Scientist: Let's start with the sequences. The target is a tetratricopeptide repeat protein from Streptomycetaceae, possibly one domain of it.
Target: MLGPNHPATLNSRSGLARWRGEAGDAAGAATAFAELLPDMVRVLGPDHPRTLTTRHRLAVWQGEAGEAAGAAGALTGLLPDMVRVLGPGHPDTLTARRDLAYWRQRSDGDA
And the binder we begin from, a 77-residue minibinder:
Starting binder: PKITEEEFEKKMAEFHERALKIIEKMHKVKKELSKAIEEGKSEEEVLKLKREIQRLKEEFAKLLAEHKKVYKILDSQ

This is the structural model for those sequences.
């Protein structure tokens, strides 16, 4: 049961992916979160708060890597799930709402 | 090799803590670099700070490789 899908491994993969982006490698962070997401869905389920957080971080790093329209699209699909699971006033839901507005504005500039 | 679940969990958490320390150092050096440029410090002083940022990036890359190696080895049996 140890390995890439162990809860401790999922936690560390998520943290290191975040720090990879913080170190200036947004594309690498997005890739790492994209690889992590199916494992999160399989182990925890699609509605688990940590799975939703992973979708959120993937979208943000995709936007930071230059894919503003993709980030906005992913957050549009994510936000109803966060409202349903976490609630509209949850800090993570509020952050995702602000991030959606941010990436929509940047994607409109790309149009 | 006999590693308990508790030892594995601790090892995975330690990678997160190590990564955070590197990022904190990198942020600190980046602030120092910005200040040195603004204050017109010598080219040698600026280059020294740029080299430290590069060293920290390399340290972080090694951490990423070590992290993957640890959990991939245990997965492969």
């Amino acid at each position: 049961m140890l390995g890439p899908n162990h809860p401790a491994t999922l936690n560390s993969r998520s943290g290191l992916a975040r720090w990879r982006g913080e170190a200036g490698d947004a594309a690498g962070a997005a890739t790492a979160f994209a690889e992590l997401l199916p494992d999160m869905v399989r182990v925890l389920g699609p509605d688990h708060p940590r799975t939703l957080t992973t979708r959120h971080r993937l979208a943000v790093w995709q936007g930071e890597a230059g894919e503003a329209a993709g980030a906005a699209g992913a957050l549009t699909g994510l936000l109803p799930d966060m409202v349903r699971v976490l609630g509209p006033g949850h800090p993570d839901t509020l952050t995702a709402r602000r991030d959606l507005a941010y990436w929509r504005q940047r994607s409109d500039g790309d149009a | 090799p006999k590693i308990t679940e508790e030892e594995f969990e601790k090892k995975m958490a330690e990678f997160h803590e190590r990564a955070l320390k590197i990022i904190e150092k990198m942020h600190k050096v980046k602030k120092e670099l910005s200040k040195a440029i603004e204050e017109g410090k010598s080219e040698e002083e600026v280059l020294k700070l740029k080299r430290e940022i590069q060293r920290l990036k390399e340290e972080f890359a090694k951490l990423l490789a070590e992290h993957k190696k640890v959990y991939k080895i245990l997965d492969s049996q």
Where do they meet?

Colleague: On the target's first stretch. Its L2, P4 and H6 lie in a loop, and A8, T9, S12, R13, L16, W19, R20 and A23 follow on helices. Two binder helices cover this. On helix 1, E5, F8 and E9 sit near L2, H6 and A8, M12 meets A8, T9 and S12, and H16, A19, L20 and I23 gather around W19. On helix 2, F60 and L64 cover W19, L16 and R20, H67 sits by S12, and Y71 and D75 reach P4.

Scientist: How firm is any of this?

Colleague: It is all computed. The structures are models, and each verdict on binding is a forecast drawn from the modelled interface, not a measurement. Whether any version really binds is unknown. A variant becomes the reference only if it is predicted to bind better.

Scientist: First round, M26S+L64F. Is the pair predicted to bind better or worse than the reference?

Colleague: Worse; predicted binding drops. In the reference, M26 on helix 1 touches the target's A23, and L64 on helix 2 lies against L16 and R20. The variant's model is too uncertain to read new contacts from. Phenylalanine is bulkier than leucine, so it may fit poorly beside L16, but the two mutations can't be separated.

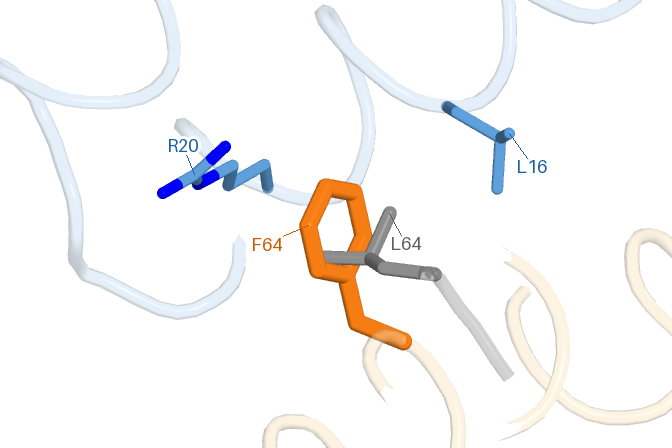
Close-up of L64F with the target's L16 and R20; the old side chain is gray, the new one orange and the target blue. Only one of the repeated predictions is pictured each time, with dashes for its possible hydrogen bonds; only those that persist from model to model count as bonds in the text.

Scientist: Next, F60S+Y71K, both on helix 2. Does that reduce how well the binder is expected to hold on?

Colleague: Yes, the predicted hold is reduced. F60 covers W19 and R20, and Y71 packs against P4, T9 and R13. Again the new pose can't be trusted in detail. One likely problem is that K71 brings a positive charge towards R13, which is also positive.

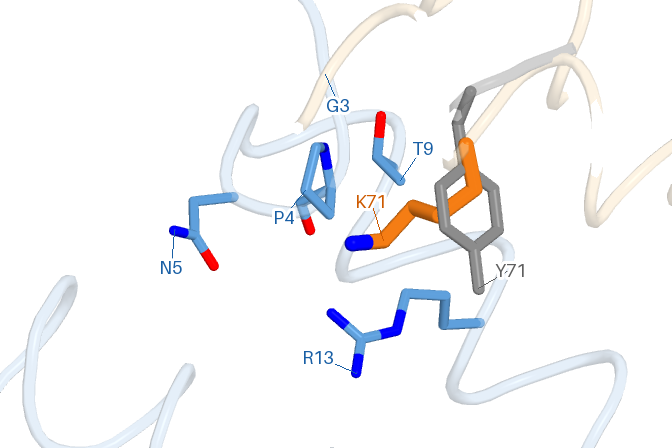
Close-up of Y71K, laid onto the earlier design's pose, with the target's G3, P4, N5, T9 and R13.

Scientist: A19L+D75N, then. Does the binder grip the target more or less avidly?

Colleague: Much less avidly, by the prediction. A19 is a small residue on helix 1 tucked against L16 and W19, while D75, near the end of helix 2, touches P4. No reliable contacts emerge for the variant. Leucine is much larger than alanine and may crowd that spot, though D75N changes at the same time.

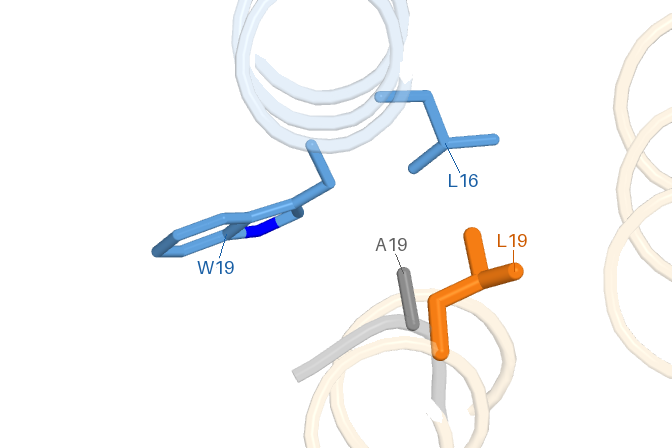
Close-up of A19L, laid onto the earlier design's pose, with the target's L16 and W19.

Scientist: In what direction, if any, would E5A+E9V move binding?

Colleague: Downward, the model suggests. Both glutamates are on helix 1. E5 packs on L2 and H6 and hydrogen-bonds to H6; E9 lies against H6 and A8. The variant's own contacts are unclear, but alanine has no polar group to replace E5's bond to H6, which may be part of the loss.

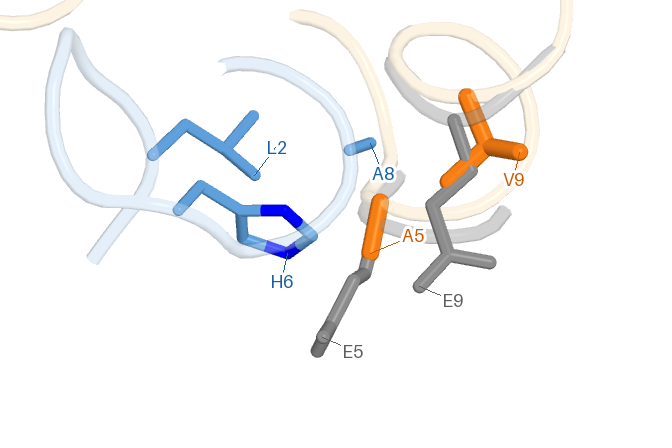
Close-up of E5A and E9V with the target's L2, H6 and A8.

Scientist: The next round is F8D+Y71F. Better or worse than the reference?

Colleague: Far worse, as predicted. F8 on helix 1 nestles against L2, H6 and T9, and Y71 covers P4, T9 and R13. The model can't place the new side chains with confidence. Aspartate swaps a large aromatic ring for a small charge, a plausible cost beside L2. Y71F keeps its ring, and its share is unknown.

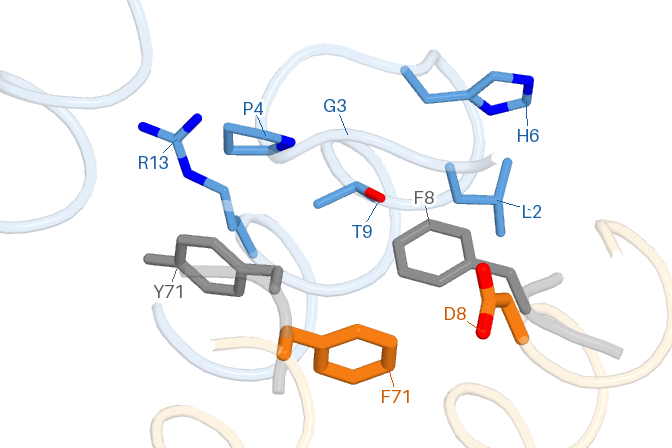
Close-up of F8D and Y71F with the target's L2, G3, P4, H6, T9 and R13.

Scientist: Here is Y71F again, now with K57E. Does this pair weaken the predicted hold?

Colleague: Yes, it comes out weaker. K57 on helix 2 only grazes A23 in the reference, whereas Y71 makes its full set of contacts with P4, T9 and R13. The new arrangement is uncertain. Phenylalanine lacks tyrosine's hydroxyl, which may matter here, but K57E also reverses a charge, so neither mutation can be blamed alone.

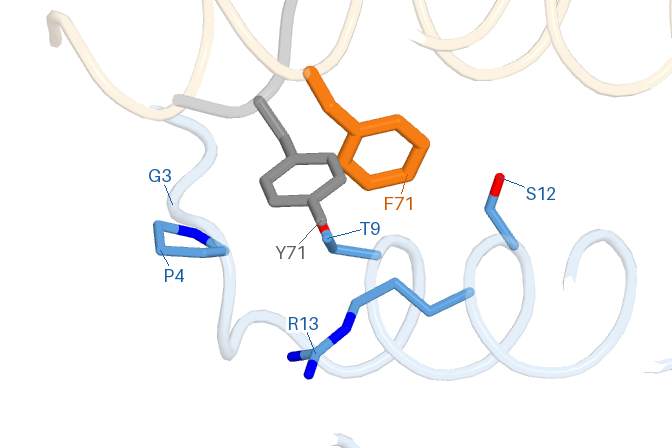
Close-up of Y71F with the target's G3, P4, T9, S12 and R13.

Scientist: And A19G+H67S: more avid, or less?

Colleague: Less, and by a wide margin in the prediction. A19 sits on L16 and W19. H67 on helix 2 hydrogen-bonds to S12 and packs on S12, R13 and L16. No dependable pose shows what replaces them. Serine is much smaller than histidine and probably covers less of that patch, while glycine removes A19's side chain altogether.

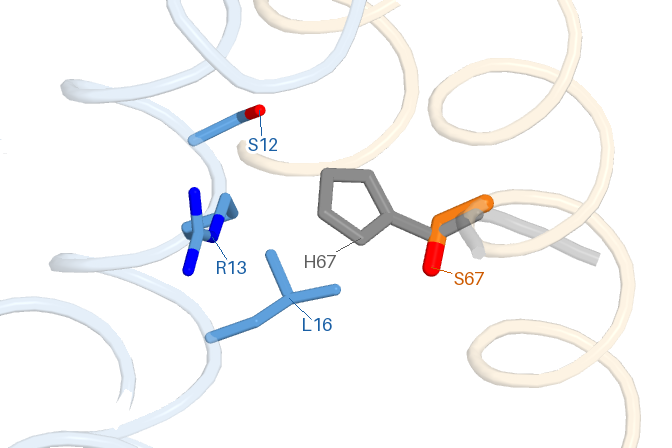
Close-up of H67S, laid onto the earlier design's pose, with the target's S12, R13 and L16.

Scientist: Which way would F8A+E24K push binding, if at all?

Colleague: Down, by prediction, and this time the contacts are readable. A8 loses F8's hold on L2, H6 and T9. Nearby, E9 and M12 both lose A8, and Y71 loses P4. Position 24 has no steady target contact before or after. Alanine is probably too small to fill the space of a phenylalanine, though E24K isn't ruled out as a contributor.

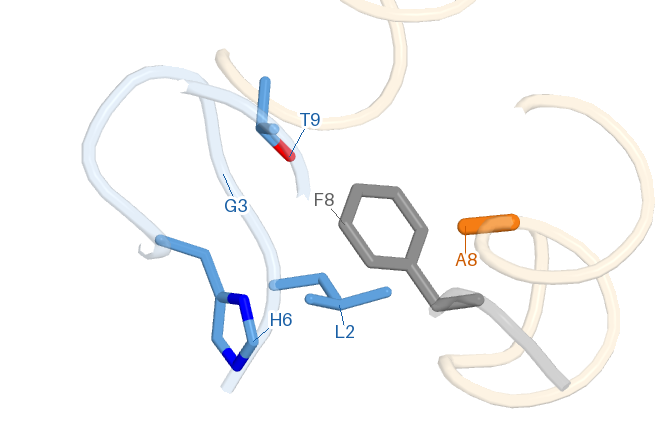
Close-up of F8A with the target's L2, G3, H6 and T9.

Scientist: H16V+K57F is next. How does it compare with the reference?

Colleague: It is predicted to be far worse. H16 on helix 1 rests on W19, and K57 on helix 2 only skims A23. The variant's pose is unclear. Both mutations replace a polar side chain with a greasy one, which may not suit these positions, but that is a tentative reading.

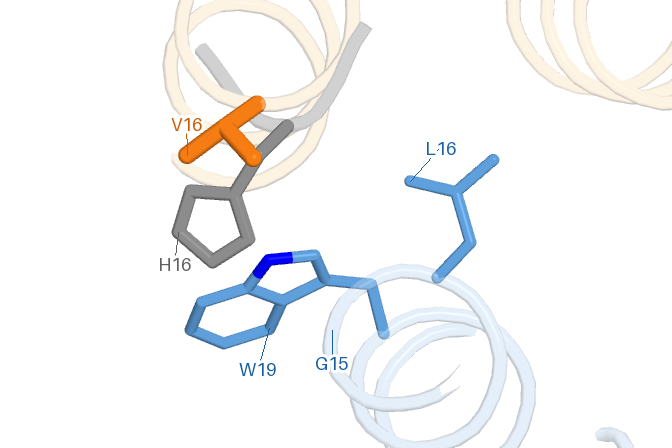
Close-up of H16V, laid onto the earlier design's pose, with the target's G15, L16 and W19.

Scientist: Does L74Q+D75N, at the far end of helix 2, loosen the predicted hold?

Colleague: No, it is about the same, so the reference stays. L74 brushes L2, and Q74 packs on it a little more fully. D75 touches P4, and so does N75. With the contacts nearly preserved, a flat result is unsurprising. It also suggests that D75's charge isn't essential.

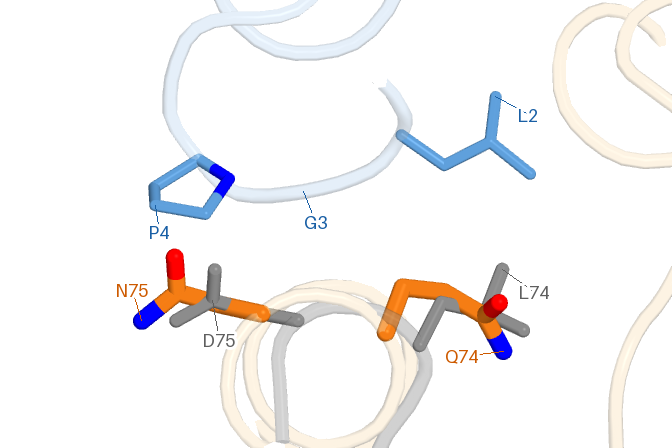
Close-up of L74Q and D75N with the target's L2, G3 and P4.

Scientist: Now H16E+L20K, two charged residues on helix 1. Is the binder more or less avid?

Colleague: More avid, it is predicted, so this pair becomes the reference. H16 and L20 both pack on W19. E16 now leans on G15 instead, while K20 stays on W19, probably through its long carbon chain. Elsewhere, H27 gains a hydrogen bond to the backbone of E22, and M26 lets go of A23. The contacts don't say which mutation helps.

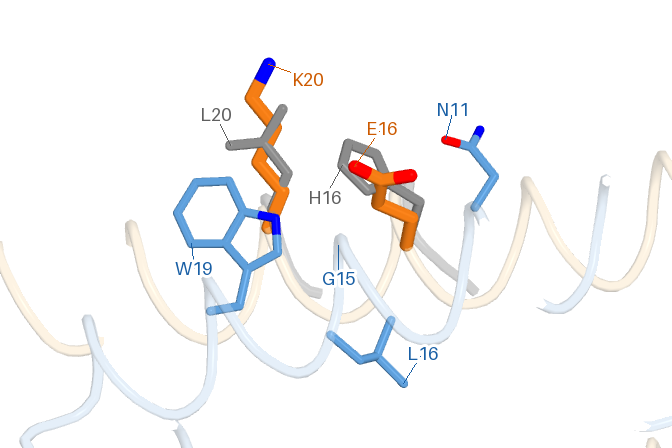
Close-up of H16E and L20K with the target's N11, G15, L16 and W19.

Scientist: With H16E and L20K kept, where does Y71R+L74M take binding?

Colleague: Sharply downward in the prediction. Y71 covers P4, T9 and R13; R71 keeps only R13, and arginine facing arginine puts like charges together, a likely penalty. M74 packs on L2, which L74 merely brushes. On helix 1, F8 loses H6, and M12 loses A8 and T9.

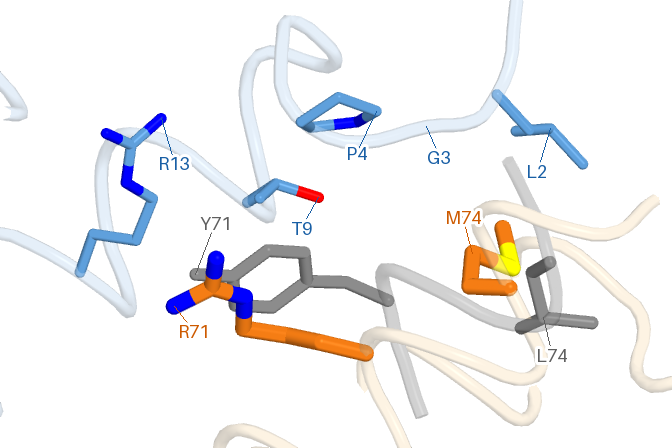
Close-up of Y71R and L74M with the target's L2, G3, P4, T9 and R13.

Scientist: M12L+H67N: better or worse than the reference?

Colleague: Far worse, according to the model. M12 packs on A8 and T9, and H67 has its hydrogen bond to S12 plus packing on S12, R13 and L16. The new contacts can't be read. Asparagine is polar like histidine but smaller and without the ring, so it may cover less. M12L could contribute too.

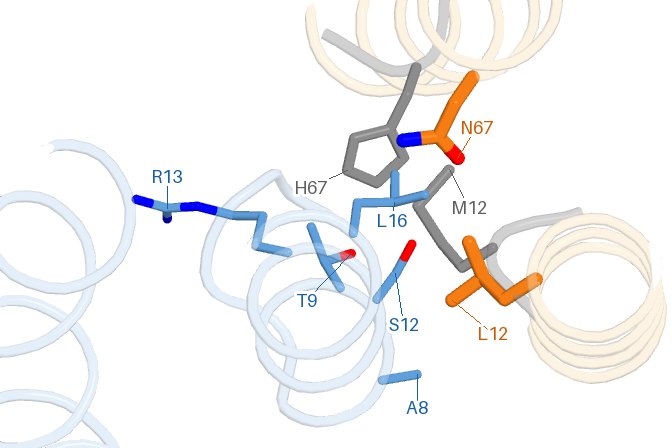
Close-up of M12L and H67N with the target's A8, T9, S12, R13 and L16.

Scientist: Does I23A+L74M diminish the predicted hold?

Colleague: No, the hold is predicted to become much firmer, and both mutations join the reference. I23 on helix 1 packs on W19, E22 and A23, and the smaller A23 of the binder still touches all three. M74 grazes G3 as well as L2. M26 regains the target's A23, and Y71 adds G3. Perhaps the smaller side chain at 23 lets the helices settle closer, but L74M may share the credit.

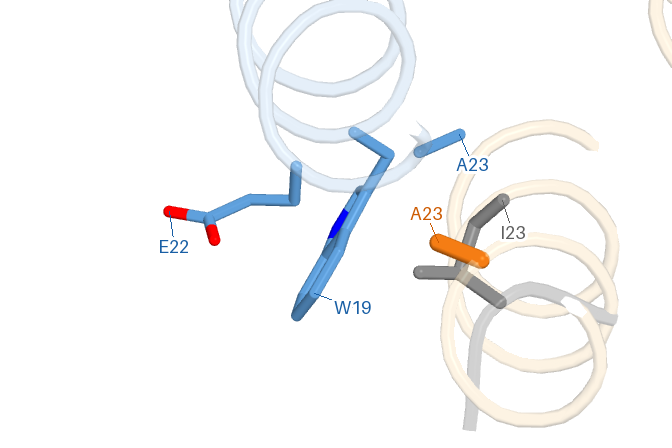
Close-up of I23A with the target's W19, E22 and A23.

Scientist: So the reference has H16E, L20K, I23A and L74M. What does L64D+H67S do to its avidity?

Colleague: It falls a long way, by prediction. L64 packs on L16 and R20; D64 gains a salt bridge with R20 but loses L16. S67 drops the hydrogen bond to S12 and only grazes L16. E16 gains W19, yet E5 loses its hydrogen bond to H6, and F8 loses L2 and H6. The new salt bridge apparently doesn't repay the lost packing.

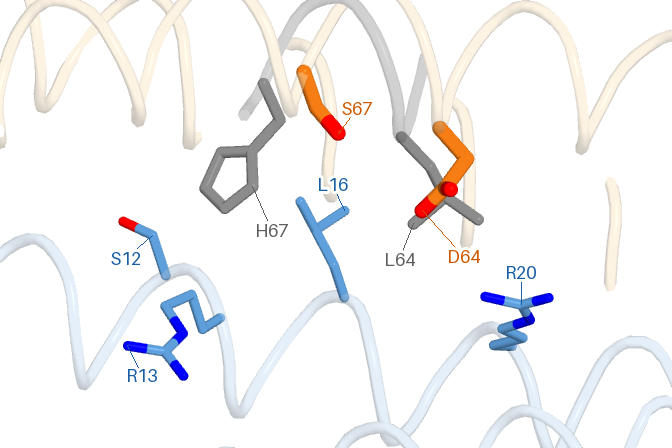
Close-up of L64D and H67S with the target's S12, R13, L16 and R20.

Scientist: And A19G+Y71R, in what direction?

Colleague: Downward, the prediction says. G19 only skims L16 and W19, where A19 packs. R71 keeps T9 and R13 but gives up G3 and P4, and again its positive charge sits near R13's, a probable cost. F8 also loses L2, M12 loses T9, and K30 loses a hydrogen bond to the backbone of A23.

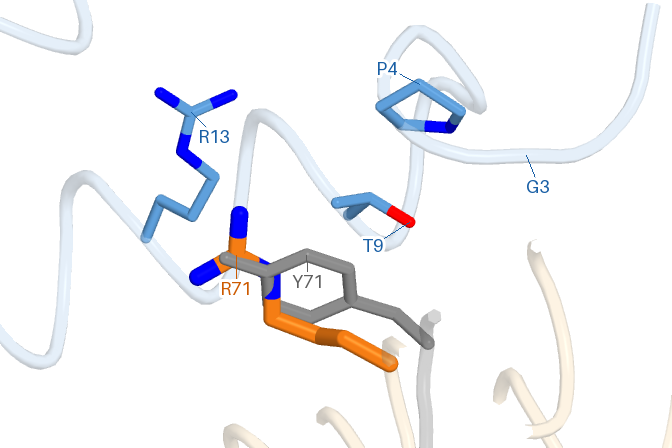
Close-up of Y71R with the target's G3, P4, T9 and R13.

Scientist: E32K+H67E. Does it beat the reference or fall short?

Colleague: It falls far short in the prediction, and the contacts don't really explain why. E67 keeps the hydrogen bond to S12, adds one to the backbone of R13 and still packs on L16, though it loses the packing on S12 and R13. F8 loses L2. Position 32 has no steady target contact either way.

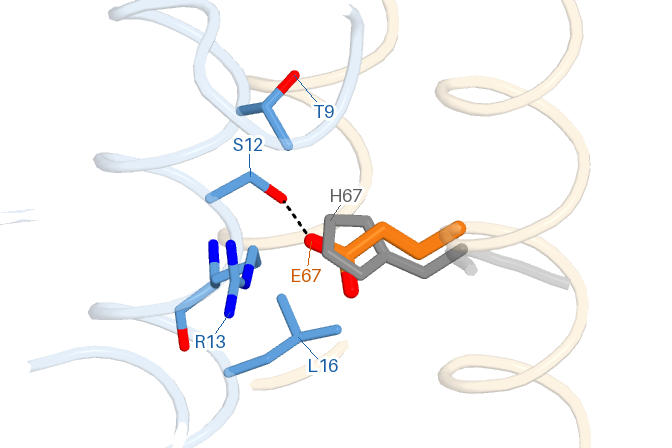
Close-up of H67E with the target's T9, S12, R13 and L16.

Scientist: What about F8I+Y71G: is the hold expected to suffer?

Colleague: Yes, it is predicted to weaken. F8 loses L2, H6 and T9, and Y71 loses G3, P4, T9 and R13; neither I8 nor G71 keeps a steady contact. E9 also lets go of A8, and M12 of A8 and T9. Both mutations remove an aromatic ring, which probably leaves this end of the site poorly covered.

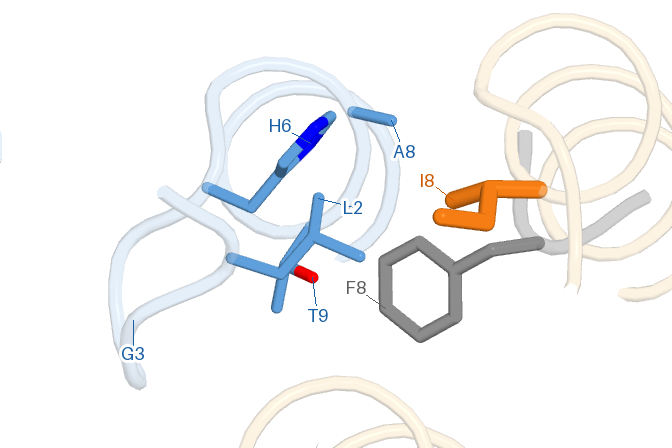
Close-up of F8I with the target's L2, G3, H6, A8 and T9.

Scientist: Which design finishes as the best?

Colleague: The one with H16E, L20K, I23A and L74M, predicted to bind far better than the starting binder.
Final binder: PKITEEEFEKKMAEFEERAKKIAEKMHKVKKELSKAIEEGKSEEEVLKLKREIQRLKEEFAKLLAEHKKVYKIMDSQ

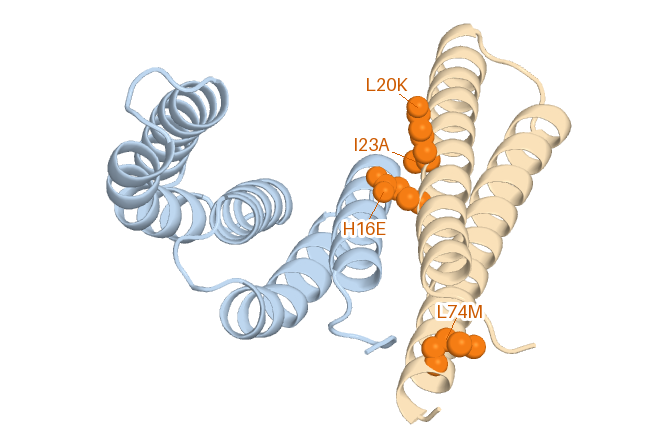
The whole final complex, with the target pale blue, the binder pale orange and the side chains that differ from the start shown as orange spheres.

Scientist: So what does this target want from a binder?

Colleague: The predictions favor aromatic rings at both ends of the loop-facing patch: F8 over L2, H6 and T9, and Y71 over G3, P4, T9 and R13. Every replacement tried at either position comes out worse, though always alongside another mutation. At 71, a positive charge near R13 looks especially unwise.

In the middle, they favor H67, which both bonds to S12 and packs; serine, asparagine and glutamate all fare far worse in their pairs. L64 is best left greasy and of moderate size, since both phenylalanine and aspartate appear in losing pairs. Around W19, a small residue suits position 19, where leucine and glycine both go with losses, and alanine at 23 keeps its contacts in a much improved pair. Charged residues are welcome at 16 and 20 when they come together as glutamate and lysine.

E5, E9, M12 and F60 are also worth keeping, on thinner evidence: each is tested once, in a pair. The end of helix 2 looks more forgiving, as L74Q+D75N changes little. Above all, avoid trading broad packing for a single new polar contact: D64 gains a salt bridge and E67 a hydrogen bond, yet both pairs are predicted to be far worse.